# Antibody Fv variants against a bacterial HTH luxR-type domain-containing protein

Target, an HTH luxR-type domain-containing protein: MKRKRSKRKVVREDRPKLLSRRESQVVELMGKGLSRAEISDRLGVSRKCVSVFIERARAKFHLKTALQLRHLAFRLEENRKMFLQ

Starting heavy and light chains, each numbered sequentially: VH: EVQLQESGPSLVKPSQTLSLTCSVTGDSVSKTLWSWIRKFPGNKLEYMGYIDSKGNTYYHPSLKSRISITRDTSKNQHYLQLSSVTTEDTATYYCANKGLLYWGEGTLVTVSA VL: DIVLTQSPATLSVTPGDSVSLSCRASQSIYLFLHWYQQKSHESPRLLIKYISESVSGIPSRFSGSGSGTDFTLSINSVETEDFGMYFCQQTYQPPLTFGGGTKLEIK

Computed backbone of the complex, before any changes:
Amino acid sequence: MKRKRSKRKVVREDRPKLLSRRESQVVELMGKGLSRAEISDRLGVSRKCVSVFIERARAKFHLKTALQLRHLAFRLEENRKMFLQ
Amino acid sequence: EVQLQESGPSLVKPSQTLSLTCSVTGDSVSKTLWSWIRKFPGNKLEYMGYIDSKGNTYYHPSLKSRISITRDTSKNQHYLQLSSVTTEDTATYYCANKGLLYWGEGTLVTVSA
Amino acid sequence: DIVLTQSPATLSVTPGDSVSLSCRASQSIYLFLHWYQQKSHESPRLLIKYISESVSGIPSRFSGSGSGTDFTLSINSVETEDFGMYFCQQTYQPPLTFGGGTKLEIK
């Protein structure tokens, strides 16, 4: 009887998901001031993949430009000093 | 596990300096960021400032001319000094760790002639 | 300064009710919104960080949602130990600010 699967409805979870692991890694490095090429080297992924992760992150925050995402990334890095670990 | 405890006078006269100590157990003052927050009568909270692991400070702009946050890593303590107090500084003062995850018990400081 | 407006100021409920507490920001603060609980004669404690991120040791009945300027703390099936003050806080832009609080009290 422990197999009662009381799942939350997807409709209640219809809010956008937060960043994926890779998207979070890319945004963190953006906040530290790394270029796409430097991020590519640091994570061991192609620059094309980095651009895809940036585009996905920008879309999840409903931002119109990569510059807006970079500004948000800087604020996230400042908050990481306060709230992580 | 991490515990913080504020200590200092409960009554301070106007124009004096309010000095409080936060004693920390279960974590090292040198490892992370430490904050001071106060709660005014009427349940208004104000984030006063912090000192980070490198000794850098941030202060609320309205307090910047009067506030000092310091630490003594050998005693595992950090400190708040607020100069030139007025009755408007009457509040419960809390120290807290990074992320405001652990807070001290709070100490009420009354500024009164 | 970014102003956080919490509503209602007081919410009277019976244990077992599910409730929602509102926090609205005077400008977009993106995801930089955190929730705290303070019971009578206790220190505040962190409930939720970054809108909806869980905090170790906090009961799962507490959850957060929202975006931009409108944020909600939800308590699913209020328990007797949940009565007290609830504050939101923004860390997007200095000075870091708290909302005025919502008092959750027994009906």

The structures here are computed, so every effect on binding is a prediction rather than a measurement.

## 1. Light L31->A

Q: Assume light L31->A is introduced into the starting design, our template. Is binding predicted to drop?

A: Yes, it is predicted to drop sharply, and the template keeps its leucine. In CDR-L1, L31 rests against target F61 and L76. With alanine, the binder has no reliable modelled position on the target. A methyl group is probably too short to cover this hydrophobic patch.

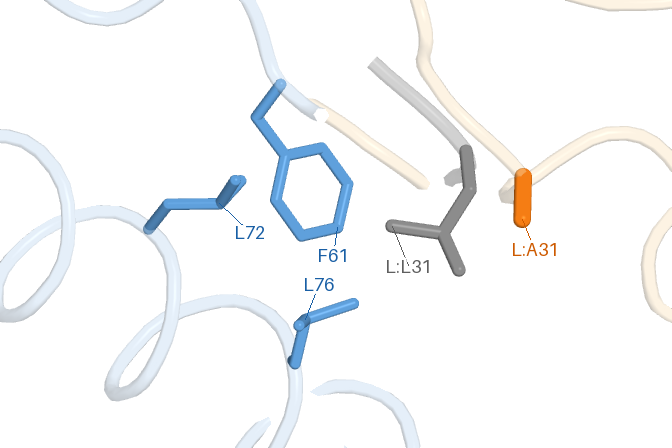
Light L31->A near target F61, L72 and L76, with the old side chain in gray, the new one in orange and the target's residues in blue. Only one of the repeated predictions is pictured each time, with dashes for its possible hydrogen bonds; a bond that most other predictions lack is treated as absent in the text.

## 2. Light T91->Y

Q: If the binder carries light T91->Y, does its predicted binding get stronger?

A: No, it weakens, so T91 stays. This CDR-L3 threonine hydrogen bonds to target N79 through both its backbone and its side chain, and lies against target F83. The tyrosine variant cannot be placed with confidence. Tyrosine also has a hydroxyl, but it sits beyond a bulky ring, probably too far out to serve the same partner.

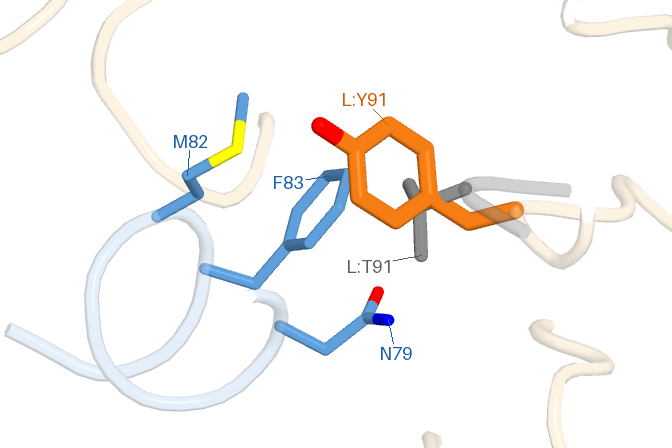
Light T91->Y with target N79, M82 and F83.

## 3. Light T91->F

Q: What is the impact of light T91->F on computed binding strength?

A: It decreases, and the template is unchanged. Phenylalanine has no hydroxyl to offer target N79, and although a ring might seem a good neighbor for target F83, the binding arrangement is again uncertain. Together, the aromatic replacements suggest that this position needs a small polar side chain.

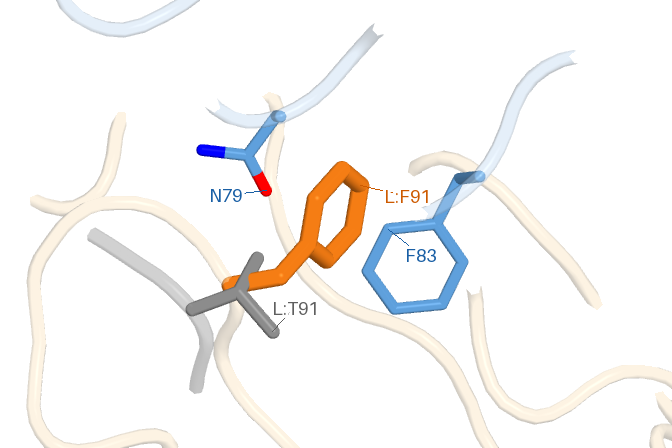
Light T91->F, with the variant laid onto the earlier design's pose, beside target N79 and F83.

## 4. Light K49->L

Q: If we swap in light K49->L, is the binder expected to hold onto the target any differently?

A: Yes, it is expected to hold on better, and this variant becomes the template. K49, a framework residue just before CDR-L2, has no consistent contact with the target, whereas leucine leans on target F83. The binder also shifts: light Y30 reaches target L63, and heavy K98 leaves F83. A nonpolar side chain plausibly suits the aromatic ring better than a charged one, though the repositioning may contribute too.

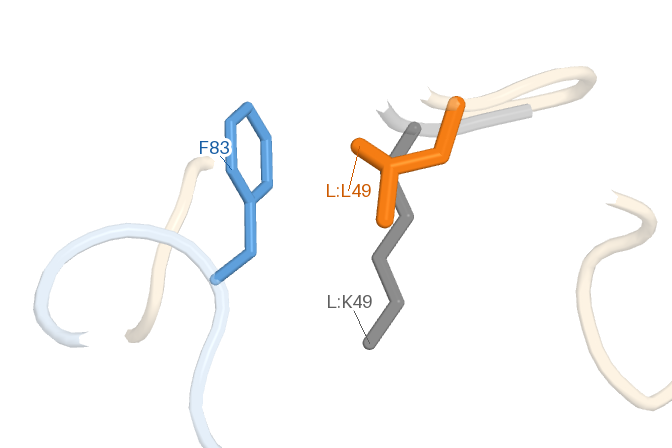
Light K49->L beside target F83.

## 5. Light Y92->D

Q: What is the call on light Y92->D: keep, cut, or indifferent?

A: Keep. Predicted binding improves, and D92 joins L49 in the template. In CDR-L3, tyrosine lies against target R75 and hydrogen bonds to it through the backbone. Aspartate retains that bond and forms a salt bridge with the arginine, a pairing of opposite charges that likely accounts for the gain.

The binder resettles as well. Light L31 picks up target F61 and L72, and light Y50 meets target L76. Light T91 loses a backbone hydrogen bond to R75, and light L96 parts from target M82.

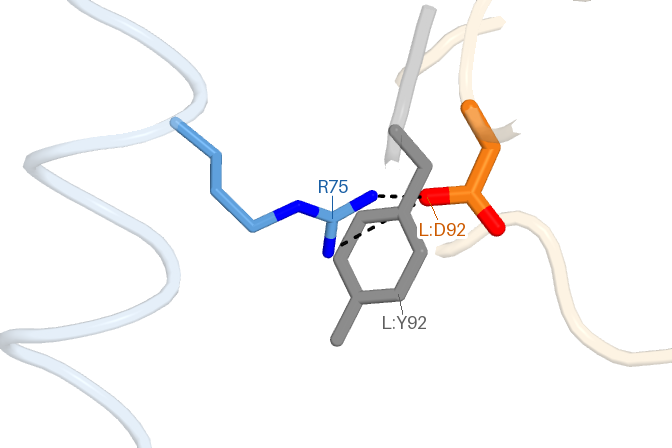
Light Y92->D beside target R75.

## 6. Heavy K98->L

Q: Does the heavy K98->L variant lose predicted affinity?

A: No, predicted affinity is roughly preserved, and the template retains K98. In the current model this CDR-H3 lysine touches target M82, and so does leucine. Elsewhere, light T91 gains contact with M82 while light L31 loses target L72. The positive charge seems dispensable, perhaps because either side chain offers enough hydrocarbon for the methionine.

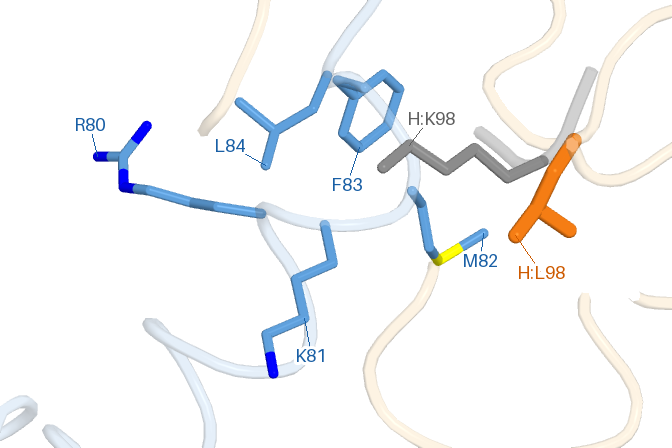
Heavy K98->L with target residues R80 through L84.

## 7. Heavy K98->W

Q: Assume heavy K98->W is introduced. Is binding predicted to drop?

A: Yes, a drop is predicted, so lysine stays. Tryptophan touches target M82 just as lysine does, gaining no new partner for its size. Light Y30 picks up target F61, and light L31 trades target L72 for L18. These contacts do not clearly explain the loss, though a broad, rigid ring may be harder to accommodate than lysine or leucine.

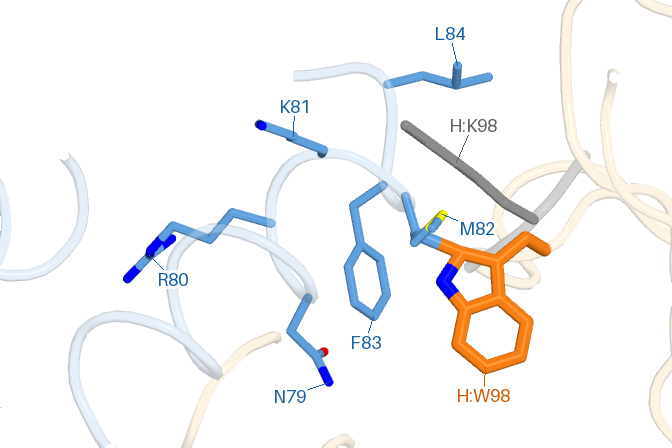
Heavy K98->W with target residues N79 through L84.

## 8. Light F32->L

Q: If the binder carries light F32->L, does its modelled binding get stronger?

A: No, it weakens instead, and F32 remains. This CDR-L1 ring spans target L72, R75, L76 and N79 along one helix. Leucine reaches only L76 and N79. The binder moves, pulling light L31 off L72 and light Y50 off L76 and target F83. Being hydrophobic is apparently not enough here: the breadth of the ring seems to support its neighbors' contacts as well as its own.

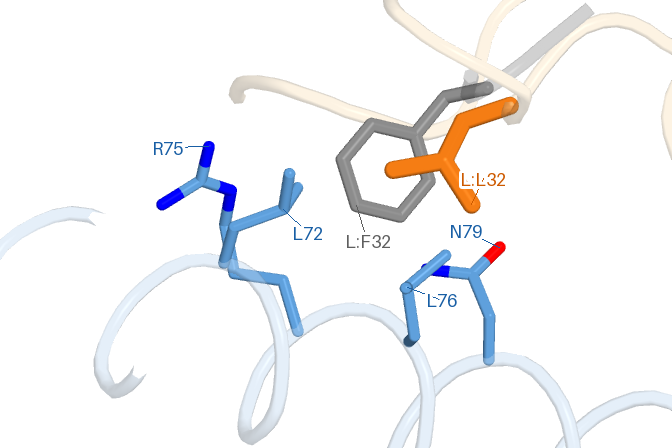
Light F32->L against target L72, R75, L76 and N79.

## 9. Light Y30->V

Q: What is the impact of light Y30->V on computed binding strength?

A: It decreases greatly, so the template keeps Y30. This CDR-L1 tyrosine covers target L63 and L72, while the shorter valine reaches only L72. As the binder shifts, light Y50 loses its hydrogen bond to the backbone of target N79 and its contacts with target R80 and F83. The ring's reach may help seat the whole light chain.

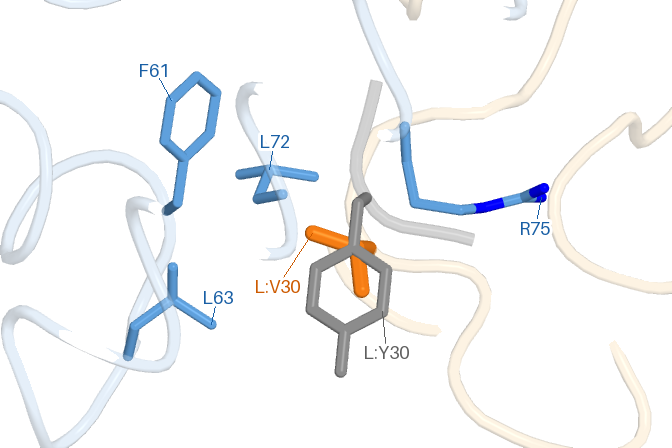
Light Y30->V near target F61, L63, L72 and R75.

## 10. Light S52->D

Q: If we swap in light S52->D, is the binder expected to hold onto the target any differently?

A: Yes, it is expected to hold on much better, and D52 is carried into the template. In CDR-L2, serine only grazes the target loop at P16, K17 and L18. Aspartate sits against K17, hydrogen bonds to it through its own backbone, and uses its side chain to bond with the backbone of L18. Light S67 also comes to rest on L18, while light L31 loses target L72.

A carboxylate is a good acceptor for a backbone NH, so the gain probably comes from securing a loop that was scarcely engaged. The nearby positive charge may help, although no salt bridge to K17 appears.

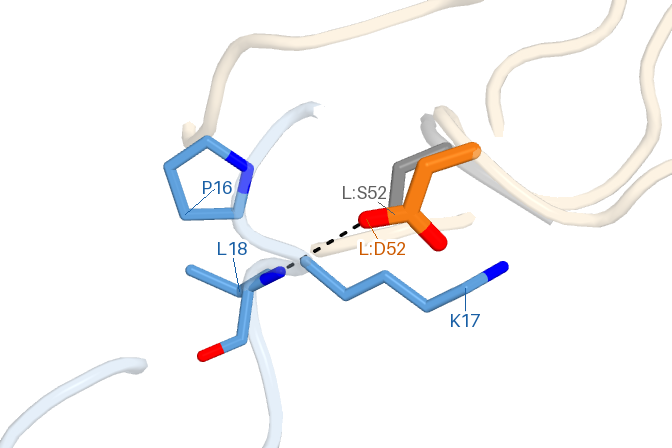
Light S52->D beside target P16, K17 and L18.

## 11. Light F32->Y

Q: What is the call on light F32->Y: keep, cut, or indifferent?

A: Cut. Predicted binding worsens markedly, and phenylalanine stays. Tyrosine preserves the contacts with target L72, R75, L76 and N79, and even adds a hydrogen bond to the backbone of L76, so the contacts alone do not explain the result. One possibility is that burying a hydroxyl against the helix costs more than the new bond returns.

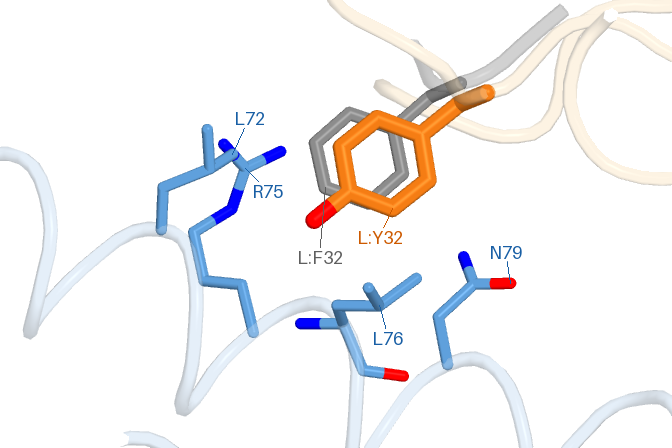
Light F32->Y against target L72, R75, L76 and N79.

## 12. Heavy K98->R

Q: Does the heavy K98->R variant lose predicted affinity?

A: No, predicted affinity is about level, and the template stands. In this template, lysine lies along target F83, L84 and Q85, whereas arginine merely brushes target M82. Giving up those contacts at no clear cost suggests that they contribute little, which also fits the neutral result with leucine.

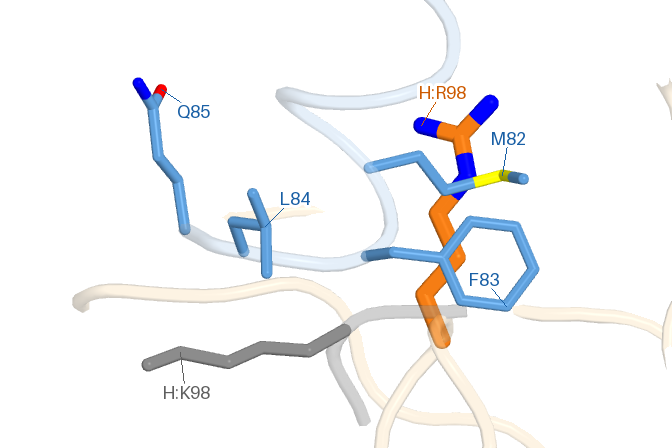
Heavy K98->R with target M82, F83, L84 and Q85.

## 13. Light D92->W

Q: Assume light D92->W is introduced. Is binding predicted to drop?

A: Yes, a steep drop is predicted, so D92 is retained. Tryptophan keeps the backbone hydrogen bond to target R75 and spreads over target H71, L72 and R75, but the salt bridge is gone. In the shifted complex, light Y30 gains target L63, light T91 a backbone bond to R75, and light L96 target M82. Light Y50, however, loses target L76 and R80 and its hydrogen bond to N79.

Aspartate has now outperformed both tyrosine and tryptophan, which suggests that charge pairing matters more here than aromatic surface.

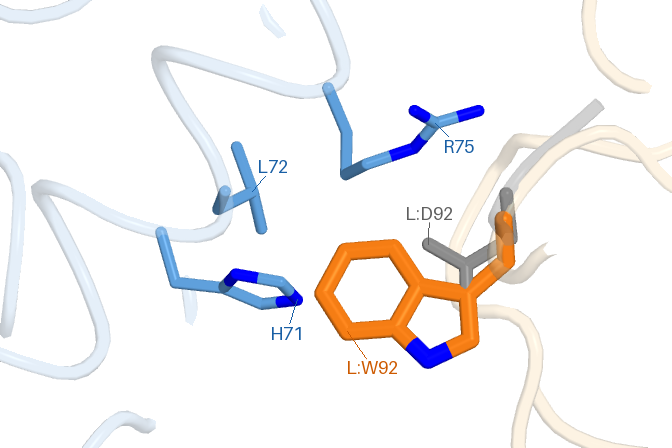
Light D92->W, with the old binder laid onto the new pose, near target H71, L72 and R75.

## 14. Light Y30->S

Q: If the binder carries light Y30->S, does its predicted binding get stronger?

A: No, it weakens, and tyrosine stays. Y30 here rests on target F61 and L72, while serine hardly reaches L72. As with valine, a short side chain seems to leave this hydrophobic surface uncovered. The two replacements are made on different templates, so the milder loss need not mean that serine fits better.

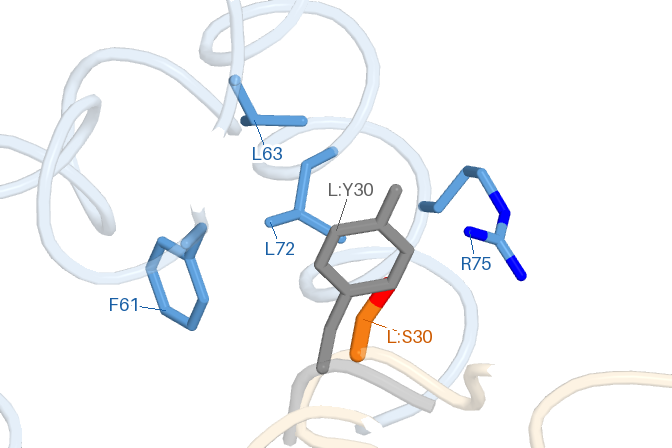
Light Y30->S near target F61, L63, L72 and R75.

## 15. Light Y50->R

Q: What is the impact of light Y50->R on computed binding strength?

A: It decreases substantially, and the template keeps Y50. This CDR-L2 tyrosine lies against target L76, N79 and R80, hydrogen bonding to N79 and to the backbone of R80. Arginine retains the bond to N79 and still touches R80, but brings a positive charge next to that residue's own. Light E53 loses its salt bridge with R80, and light T91 its backbone bond to N79, while light L46 gains target F83. Repulsion and the loss of the ring probably both contribute.

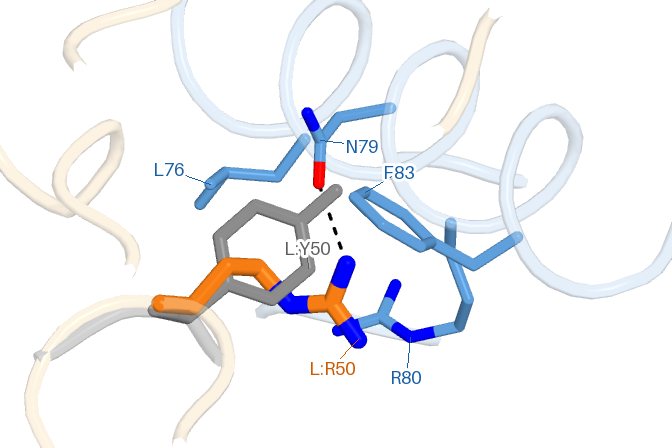
Light Y50->R with target L76, N79, R80 and F83.

## The resulting design

The best design carries light K49->L, S52->D and Y92->D. It is predicted to bind far better than the starting design, and its modelled interface is confident.

Final sequences: VH: EVQLQESGPSLVKPSQTLSLTCSVTGDSVSKTLWSWIRKFPGNKLEYMGYIDSKGNTYYHPSLKSRISITRDTSKNQHYLQLSSVTTEDTATYYCANKGLLYWGEGTLVTVSA VL: DIVLTQSPATLSVTPGDSVSLSCRASQSIYLFLHWYQQKSHESPRLLILYIDESVSGIPSRFSGSGSGTDFTLSINSVETEDFGMYFCQQTDQPPLTFGGGTKLEIK

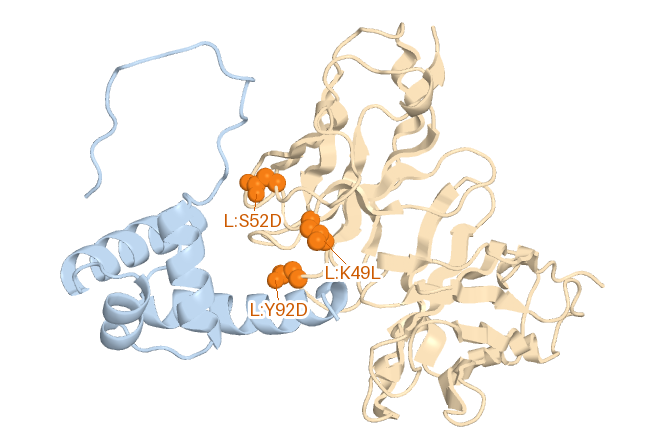
The whole final complex, with the target in pale blue, the binder in pale orange and the side chains that differ from the start as orange spheres.

## What the predictions favor against this target

The light chain carries most of the interface. Against target F61, L72 and L76, the predictions favor sizeable hydrophobic side chains: tyrosine at light 30, leucine at light 31 and phenylalanine at light 32. Around target N79, they favor a small threonine at light 91 and tyrosine at light 50.

Acidic residues suit the basic surroundings. Light D92 pairs with target R75, light E53 pairs with target R80, and light D52, the largest single gain, holds the loop at target K17 and L18. Leucine is preferred over lysine at light 49, although its contact with target F83 is not evident in the final model. Heavy 98 is more permissive, with lysine, leucine and arginine faring alike.

The predictions argue against shortening light 30, 31 or 32, adding a hydroxyl to light F32, placing aromatic rings at light 91 or 92, putting tryptophan at heavy 98, and bringing a positive charge beside target R80 at light 50.